User: What surface of the target does this antibody Fv cover?

Target, the Bacillaceae damage-inducible protein DinB: MFRQMEDFVHVWERETAQTSKLLSYLSDESLSQKVAPDHFTLEKLGVHLSQAITFMMSSAGLDLAPLEEHDAYNANEIKALYEQTANGFVRVLQEQWNDEKLSETTTFFGSETTYGSILYLLLQHQTHHRGQMTVLMRQAGLTVPGMVGPSREEWAAMKG

Starting design: VH: QVQLVQSGAEVKKPGASVKVSCKASGYTSTYSPVNWVRQAPGQGLEWMGDILPGTGNAQYDKKFQGRVTMTRDTSISTAYMELSRLRSDDTAVYYCARIQQEKKKSSLMEVWGQGTTVTVSS VL: DIQMTQSPSFLSASVGDRVTITCRASQGVKRRLAWYQQKPEKAPKRLIYAASNLQSGVPSRFSGSGSGTEFTLTISSLQPEDFATYYCQQLYDFPPTFGQGTKLEIK

In silico complex, binder last:
Amino acid sequence: MFRQMEDFVHVWERETAQTSKLLSYLSDESLSQKVAPDHFTLEKLGVHLSQAITFMMSSAGLDLAPLEEHDAYNANEIKALYEQTANGFVRVLQEQWNDEKLSETTTFFGSETTYGSILYLLLQHQTHHRGQMTVLMRQAGLTVPGMVGPSREEWAAMKG
Amino acid sequence: QVQLVQSGAEVKKPGASVKVSCKASGYTSTYSPVNWVRQAPGQGLEWMGDILPGTGNAQYDKKFQGRVTMTRDTSISTAYMELSRLRSDDTAVYYCARIQQEKKKSSLMEVWGQGTTVTVSS
Amino acid sequence: DIQMTQSPSFLSASVGDRVTITCRASQGVKRRLAWYQQKPEKAPKRLIYAASNLQSGVPSRFSGSGSGTEFTLTISSLQPEDFATYYCQQLYDFPPTFGQGTKLEIK
């Protein structure tokens, strides 16, 4: 997985820019959208992107300050929380971990792994939940921007 | 060797602004935060803020919020700190600093600029 | 803001002495504490990070210990070049605050 911090940070910068872009398309009206009763709403998924960063990386031994949480979030607050959390994480990461740390082994939720692999797992987890959000956003009638690749609308515009 | 070279000393009047530059030379990380720390004559160190060079994301101590702006130009490996509405108690030496990993050793190191003296007097 | 208090503020010692400087945080900061050395008219130099990790190139006579709210910088055998002002800094909570400094002078 990651063996150089510079590689992770470059990927993280692109990922956070994409996630921030996605979150800018949320509306307050869409936040109650869910796929089924008793499943996460769009609001909870959006907040979870930030919660997962703090939870996973603190569990990996990174000394992060606790996430400041609220009972409810509007669309702008979800985006602001994410940007604060994602940028704060990468500052602390660079203070505490170097390339040598990334190759070290540890136990993470019962499995042997490396710290570089935990960073990769964080990216996978973020991408997974972001994908769930794009589906809910479509169901709520929102425009959904391209993430890893062009959106349906962006493909159509390219064909002209 | 990594070096941080700051712009020269400045003398300013109250109410003016000052912009201090911090240029990286040698091998440098393109991603690590650039910190700004000041020290008034005979006083201790005071952290002002930092900036992430990759995104331009900056954060400031509340004492300077509204008066300080931190920017960077990645094409010339230079960070900037601008402090506006200067007061006599802003007279200080202003430092930039970064934590960087030495490429060949994988050890963390911290590099400081030489400091920029800003004198605010009427 | 987390307040960092150093003791003593001023210390006089002789070459060869063992010197101890203490830093106390107003709240727990885990192990996110650094120690700095600053000589007159020079930029600070980081000696210790993460409470006890020695920076590359820093002499082994320097050591750091502690966690939570109380931290110690120790110089096991003081050398002429160690006369300086020493600062701690917490990096646990925003903003990352410095202690007021400890000036170490030759007796």
């Amino acid at each position: 997985m990651f063996r150089q911090m510079e590689d992770f940070v470059h990927v993280w910068e692109r990922e956070t820019a994409q996630t921030s872009k996605l979150l800018s398309y949320l509306s307050d009206e869409s936040l109650s959208q869910k796929v089924a009763p008793d499943h996460f709403t769009l609001e909870k998924l959006g907040v979870h992107l930030s919660q997962a960063i703090t939870f996973m990386m603190s569990s990996a031994g990174l000394d992060l300050a606790p996430l400041e949480e609220h009972d409810a979030y509007n669309a702008n607050e979800i985006k602001a929380l994410y940007e604060q959390t994602a940028n704060g994480f990468v500052r602390v990461l660079q203070e505490q971990w170097n390339d040598e740390k990334l190759s070290e082994t540890t136990t993470f939720f019962g499995s042997e792994t490396t710290y570089g692999s935990i960073l990769y797992l964080l990216l996978q987890h973020q991408t997974h939940h972001r994908g769930q959000m794009t589906v809910l956003m479509r169901q709520a009638g929102l425009t959904v921007p391209g993430m890893v690749g062009p959106s349906r609308e962006e493909w159509a515009a390219m064909k002209g | 060797q990594v070096q941080l070279v700051q712009s020269g000393a400045e003398v300013k009047k109250p109410g003016a602004s000052v912009k201090v530059s911090c240029k990286a030379s040698g091998y440098t990380s393109t991603y690590s935060p650039v910190n700004w720390v000041r020290q008034a004559p005979g006083q201790g160190l005071e952290w002002m803020g930092d900036i992430l060079p990759g995104t331009g994301n900056a954060q400031y101590d509340k004492k300077f919020q509204g008066r300080v702006t931190m920017t960077r130009d990645t094409s010339i490996s230079t960070a900037y700190m601008e402090l506006s509405r200067l007061r006599s108690d802003d007279t200080a030496v202003y430092y930039c600093a970064r934590i960087q990993q030495e490429k060949k050793k994988s050890s963390l190191m911290e590099v400081w600029g030489q400091g920029t003296t800003v004198t605010v007097s009427s | 803001d987390i307040q960092m208090t150093q003791s003593p503020s001023f210390l006089s010692a002789s070459v060869g002495d063992r010197v101890t400087i203490t830093c106390r945080a107003s709240q727990g900061v885990k192990r996110r504490l650094a120690w700095y050395q600053q000589k007159p008219e020079k930029a600070p130099k980081r000696l210790i990070y993460a409470a006890s990790n020695l920076q590359s190139g820093v002499p082994s006579r320097f050591s750091g210990s502690g966690s939570g709210t109380e931290f110690t910088l120790t110089i096991s055998s003081l050398q002429p070049e160690d006369f300086a002002t020493y600062y701690c800094q917490q990096l646990y909570d925003f903003p990352p605050t410095f202690g007021q400094g400890t000036k170490l002078e030759i007796k």

Model: It covers a mostly helical patch and its neighbouring loops, rich in charged and polar side chains. All structures and binding effects here are computed, not measured. Numbering runs sequentially along each chain, without an antibody scheme.

User: Is the design with histidine in place of light-chain Phe94 going to bind worse?

Model: No, about equally, by prediction. Neither ring touches the target steadily. Light-chain Lys30 gains a hydrogen bond to the target's Leu64 backbone, but the starting design remains the baseline.

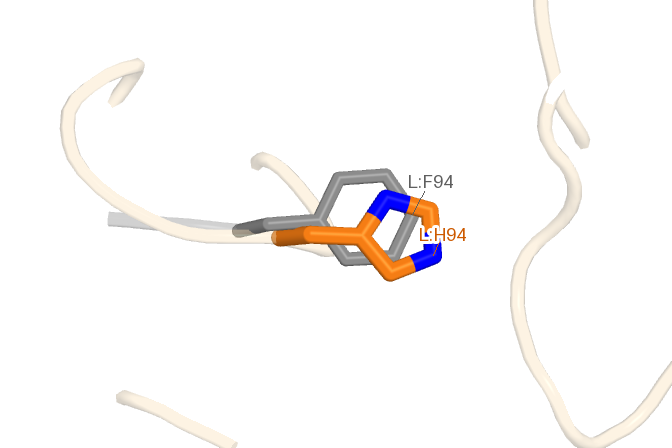
Histidine (orange) in place of light-chain Phe94 (gray), with no target residue (blue in close-ups) near enough to draw. Dashes in these pictures mark polar contacts in a single prediction; the text goes by what most predictions agree on, which may be fewer bonds.

User: With serine in place of heavy-chain Tyr31, would the complex be more or less stable?

Model: More stable in the model, so this becomes the baseline. In CDR-H1, tyrosine lies against target Met5, Glu6, Val9 and Gln94. Serine keeps the Val9 contact, and its backbone hydrogen-bonds to Glu6 and Gln94. Heavy-chain Thr30 adds a backbone bond to target Glu6, and heavy-chain Ile99 meets target Glu95. A smaller side chain may let the loop settle closer.

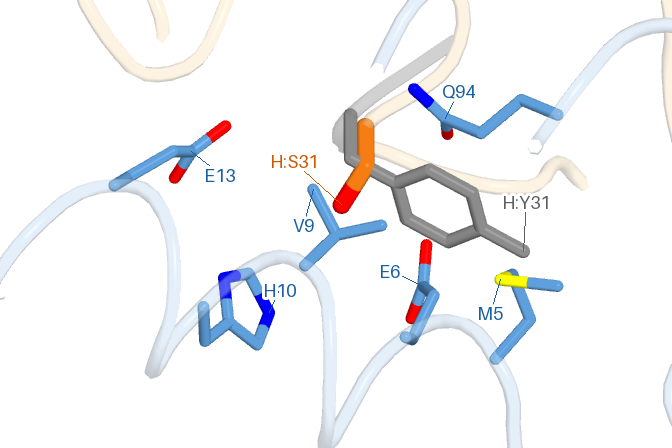
Serine in place of heavy-chain Tyr31, near target Glu6, Val9 and Gln94.

User: Could asparagine in place of heavy-chain Thr55 weaken the interaction?

Model: Unlikely; it is predicted to strengthen it, and the edit is kept. Both residues rest against target Glu13 from CDR-H2, but asparagine's longer-reaching amide also hydrogen-bonds to target Asn87. That plausibly outweighs the lost backbone bond from heavy-chain Ser31 to target Glu6.

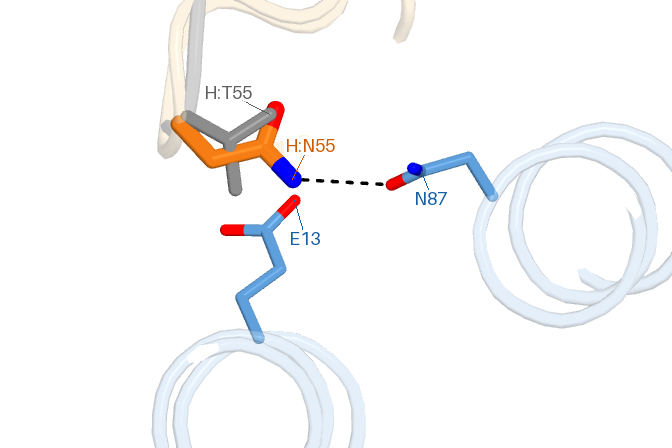
Asparagine in place of heavy-chain Thr55, near target Glu13 and Asn87.

User: Better, worse or tie: threonine in place of heavy-chain Ser31, with lysine in place of light-chain Leu91?

Model: Better, as computed, and both join the baseline. Threonine keeps the hydrogen bonds to target Gln94 and, with its extra methyl, extends packing from target Val9 to Glu6 and His10. Lysine only grazes target Glu95, where leucine packs. Heavy-chain Ser106 gains a hydrogen bond to target Glu100, while light-chain Lys30 loses a salt bridge with target Asp63. Neither edit can be credited alone.

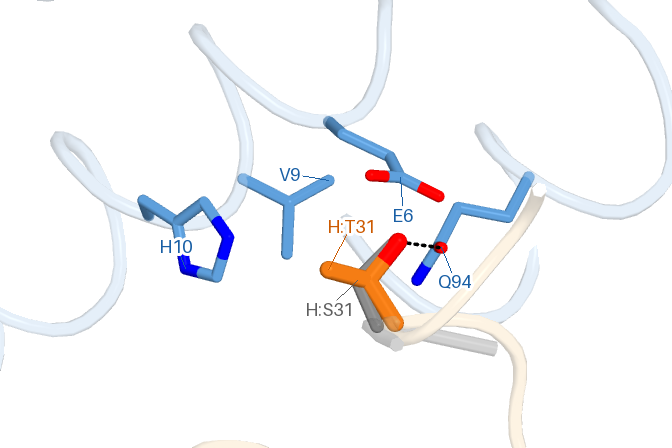
Threonine in place of heavy-chain Ser31, near target Glu6, Val9, His10 and Gln94.

User: Will asparagine in place of heavy-chain Asp50 make binding worse?

Model: Yes, far worse by prediction, so aspartate stays. Its salt bridge with target Arg91 gives way to a hydrogen bond, and another from heavy-chain Gln59 to that arginine fails to compensate. Since asparagine has nearly the same shape, the negative charge is probably what matters.

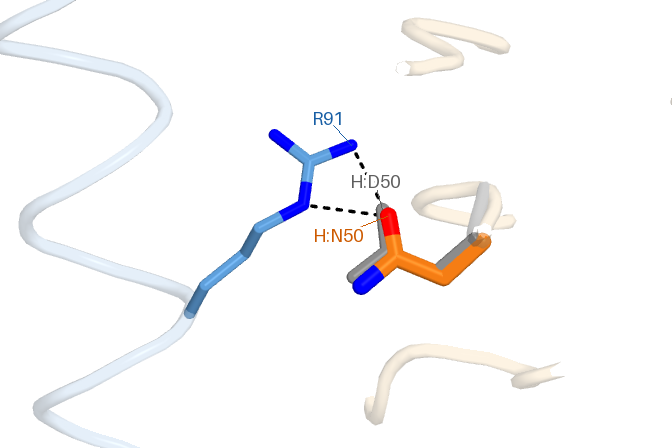
Asparagine in place of heavy-chain Asp50, near target Arg91.

User: How stable is the complex with glutamine in place of heavy-chain Asp50 and tyrosine in place of light-chain Arg32?

Model: Far less stable, as modelled, and neither is kept. The edits remove the charges that pair with target Arg91 and Glu95, and the arginine also holds target Asp63. This design cannot be placed reliably on the target, so its contacts are unknown, as is each edit's share of the loss.

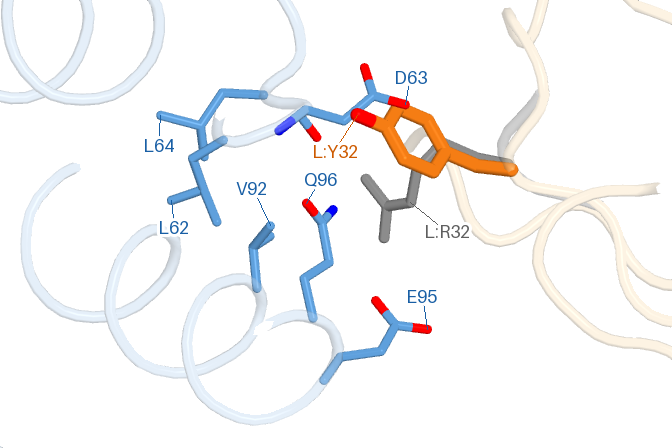
Tyrosine in place of light-chain Arg32, overlaid on the earlier design's pose near target Asp63, Val92 and Glu95.

User: Could serine in place of heavy-chain Thr28 weaken binding?

Model: Unlikely; predicted binding stays similar, and the baseline stands. Either residue only brushes target Glu6, so the methyl seems dispensable.

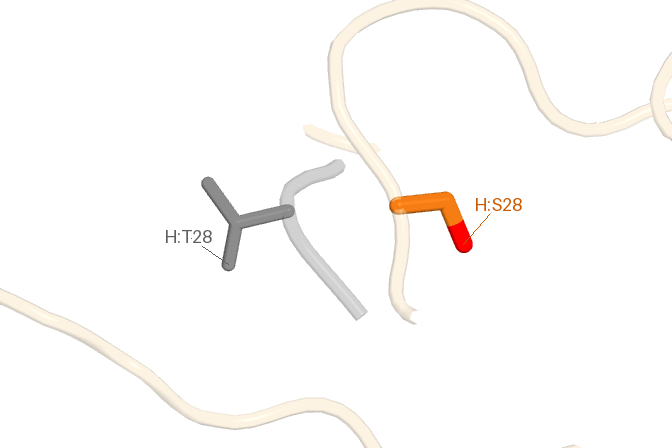
Serine in place of heavy-chain Thr28, with no target residue near enough to draw.

User: How would you tag histidine in place of heavy-chain Asp50?

Model: Far worse in the predictions, so it is dropped. No dependable binding arrangement emerges. Histidine is bulkier and lacks the negative charge, so it presumably cannot replace the salt bridge to target Arg91.

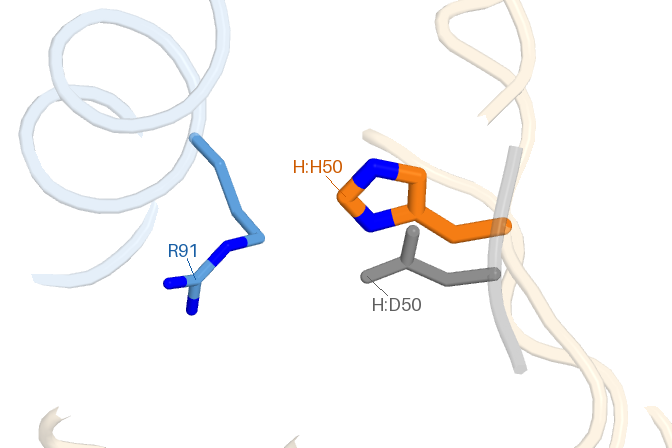
Histidine in place of heavy-chain Asp50, with target Arg91.

User: Does the design with glutamate in place of heavy-chain Met109 bind worse?

Model: No, it is expected to bind about equally. Neither residue has a lasting target contact. Heavy-chain Lys103 gains a salt bridge with target Asp99 without evident benefit, and methionine stays.

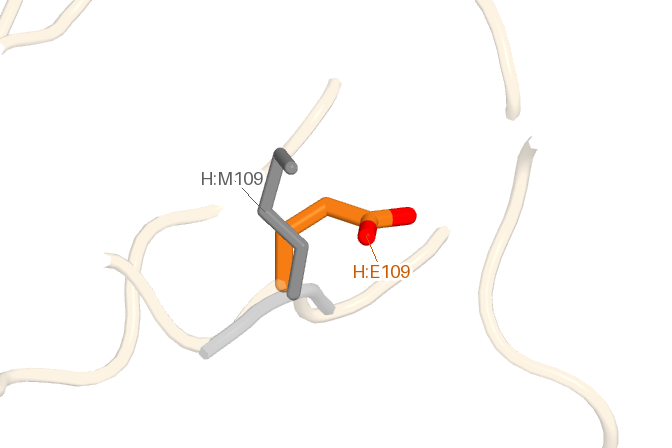
Glutamate in place of heavy-chain Met109, with no target residue near enough to draw.

User: Would arginine in place of heavy-chain Thr31, plus leucine in place of heavy-chain Ser32, raise or lower stability?

Model: Computed stability falls, so the baseline holds. Arginine adds salt bridges to target Glu6 and Glu13 but lacks threonine's side-chain bond to target Gln94. Leucine leans on that glutamine without serine's backbone bond, and heavy-chain Thr30 loses its backbone bond to target Glu6. Bulk may disturb the loop's hydrogen bonding, though either edit could be responsible.

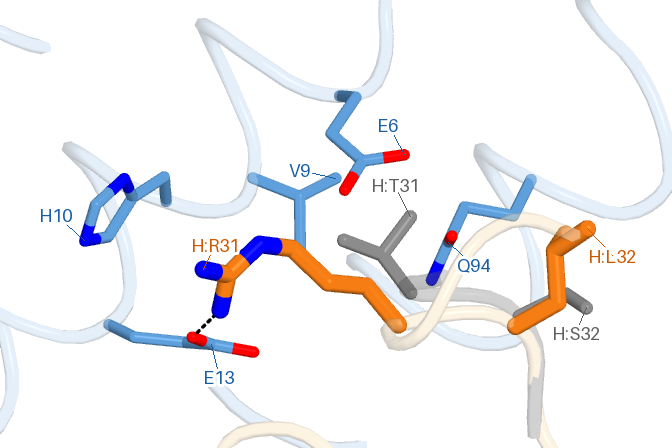
Arginine and leucine in place of heavy-chain Thr31 and Ser32, near target Glu6, Glu13 and Gln94.

User: Might leucine in place of light-chain Tyr92 weaken the interaction?

Model: Probably not; it is modelled as similar. Both side chains touch target Ala65, which apparently needs no aromatic partner. Light-chain Lys30 gains a bond to the target's Leu64 backbone, but tyrosine stays.

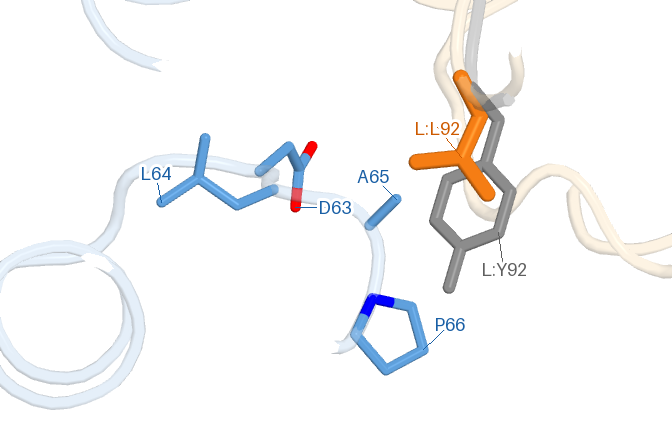
Leucine in place of light-chain Tyr92, near target Ala65 and Pro66.

User: Better, worse or tie for tyrosine in place of heavy-chain Asn55?

Model: Far worse, by prediction, so asparagine remains. Tyrosine reaches target Ala17, giving up the target's Glu13 contact and Asn87 hydrogen bond. Heavy-chain Asn57 also loses its packing against target Asn87 and a bond to target Arg91, while light-chain Lys30 gains one to the target's Leu64 backbone. The ring seems too large for this polar network.

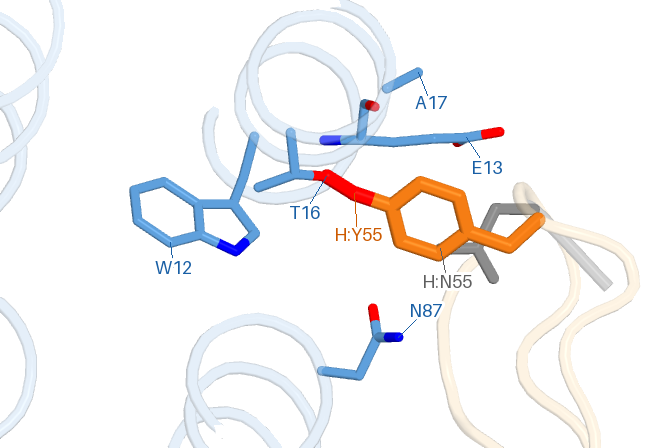
Tyrosine in place of heavy-chain Asn55, near target Glu13, Ala17 and Asn87.

User: Is asparagine in place of heavy-chain Leu108 going to worsen binding?

Model: No, computed binding is about equal, and leucine stays. Packing against target Gln96 and Asn98 is traded for hydrogen bonds to Asn98 and the target's Gln94 and Glu95 backbones. The heavy-chain Lys105 backbone also bonds to target Asn98, while heavy-chain Ser106 releases target Glu100. These CDR-H3 changes appear to cancel.

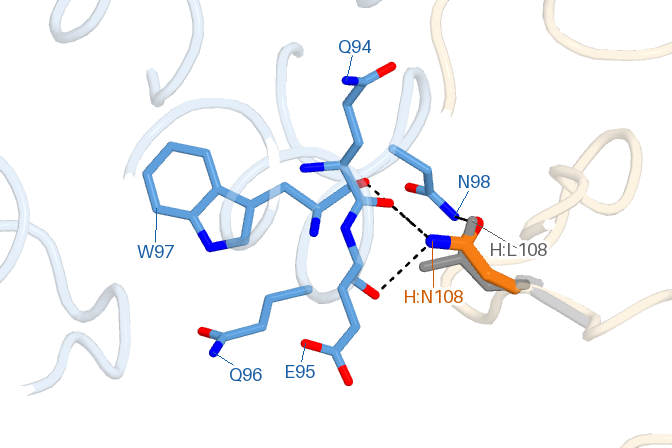
Asparagine in place of heavy-chain Leu108, near target Gln94, Glu95 and Asn98.

User: With phenylalanine in place of light-chain Tyr92, is the complex more or less stable?

Model: About equally stable in the model, leaving the baseline unchanged. The ring meets target Ala65 with or without its hydroxyl. Again heavy-chain Lys105 gains a backbone bond to target Asn98, and heavy-chain Ser106 loses target Glu100.

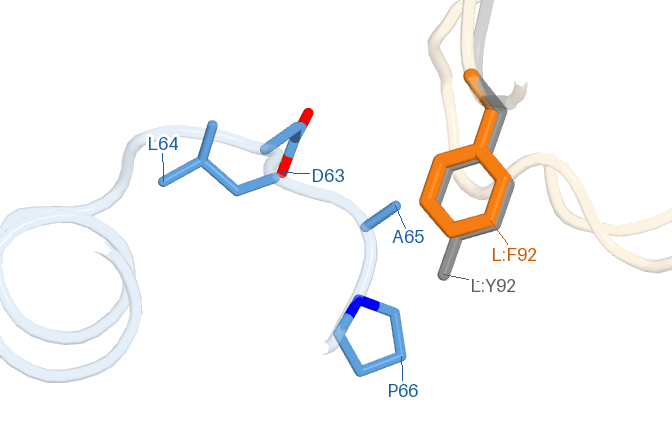
Phenylalanine in place of light-chain Tyr92, near target Ala65 and Pro66.

User: Could arginine in place of heavy-chain Ser29 weaken binding?

Model: Unlikely; it is expected to stay similar, and serine remains. Serine skims target Glu6, whereas arginine touches target Met5, bonds to the target's Gln94 backbone and forms a salt bridge with target Asp99. Heavy-chain Ser106 loses packing against target Glu100. The contacts don't explain the lack of gain.

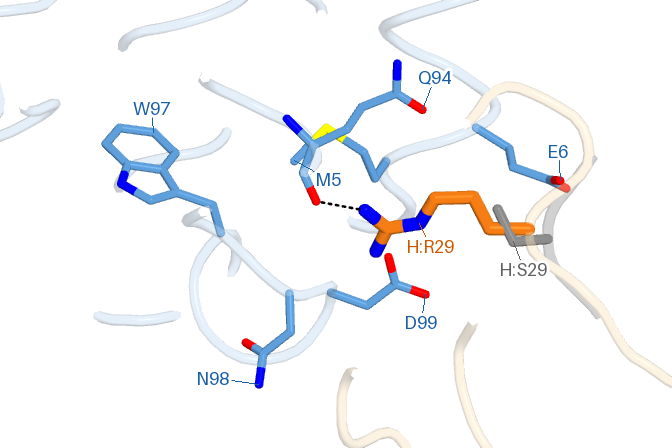
Arginine in place of heavy-chain Ser29, near target Met5, Gln94 and Asp99.

User: Which tag fits tyrosine in place of heavy-chain Gly54?

Model: Worse, as predicted, so glycine stays. Glycine hardly reaches target Glu13, while tyrosine lies against target Val9, Glu13 and Val90. Extra contact doesn't account for a loss; perhaps the loop needs glycine's backbone freedom.

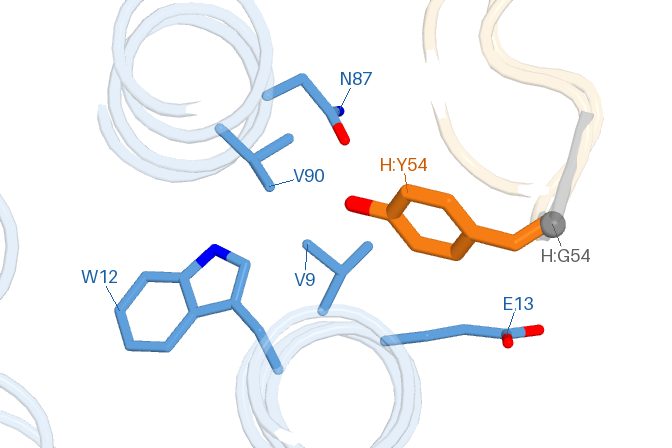
Tyrosine in place of heavy-chain Gly54, near target Val9, Glu13 and Val90.

User: Will the design with valine in place of heavy-chain Ser107 bind worse?

Model: No, about equally in the model, and the baseline stands. Both residues make only glancing contact with target Asn98. Heavy-chain Ser106 loses its hydrogen bond to target Glu100 at no apparent cost.

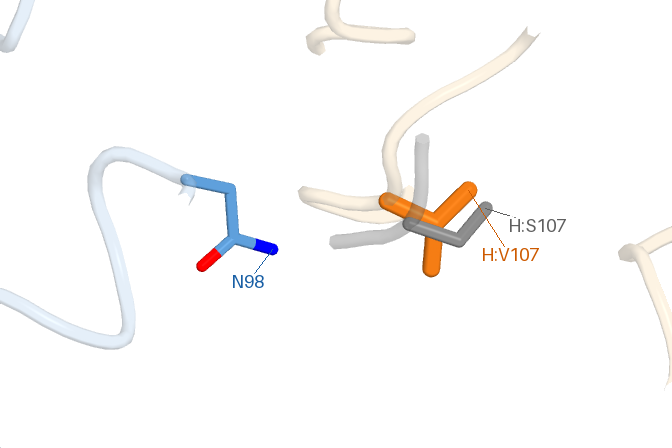
Valine in place of heavy-chain Ser107, near target Asn98.

User: Which design is best overall?

Model: The one with threonine in place of heavy-chain Tyr31, asparagine in place of heavy-chain Thr55 and lysine in place of light-chain Leu91. It is predicted to bind far better than the start, with a confidently modelled interface.

Its sequence: VH: QVQLVQSGAEVKKPGASVKVSCKASGYTSTTSPVNWVRQAPGQGLEWMGDILPGNGNAQYDKKFQGRVTMTRDTSISTAYMELSRLRSDDTAVYYCARIQQEKKKSSLMEVWGQGTTVTVSS VL: DIQMTQSPSFLSASVGDRVTITCRASQGVKRRLAWYQQKPEKAPKRLIYAASNLQSGVPSRFSGSGSGTEFTLTISSLQPEDFATYYCQQKYDFPPTFGQGTKLEIK

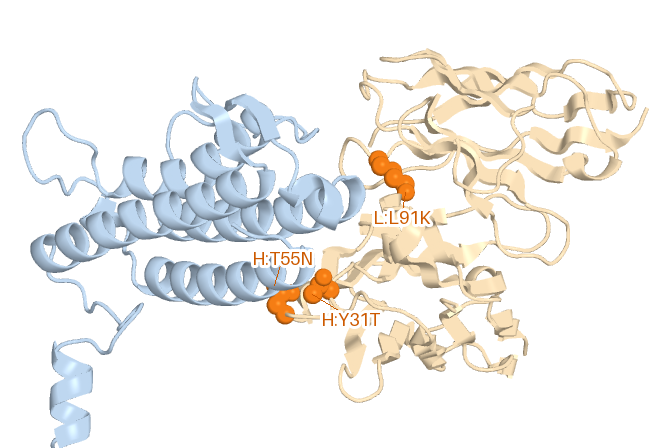
The whole final complex, target pale blue and binder pale orange, with side chains that differ from the start as orange spheres.

User: What does this target want from a binder?

Model: Most clearly, the predictions favor aspartate at heavy-chain 50, opposite target Arg91. Nearby, they favor asparagine at heavy-chain 55 for target Asn87, and glycine over tyrosine at heavy-chain 54. Small polar residues at heavy-chain 31 and 32 appear to suit the hydrogen bonding around target Glu6 and Gln94.

The modelled interface also uses heavy-chain Leu52 and Asn57 around target Asn87 and Arg91, heavy-chain Gln101 at target Asp99, and light-chain Arg32 at target Asp63 and Glu95, though none is edited alone. Light-chain 92 accepts leucine or phenylalanine, and heavy-chain 108 accepts packing or hydrogen bonding.

The predictions argue against removing the charge that faces target Arg91, and against bulky side chains at heavy-chain 54, 55 or the 31–32 pair, even when they add contacts.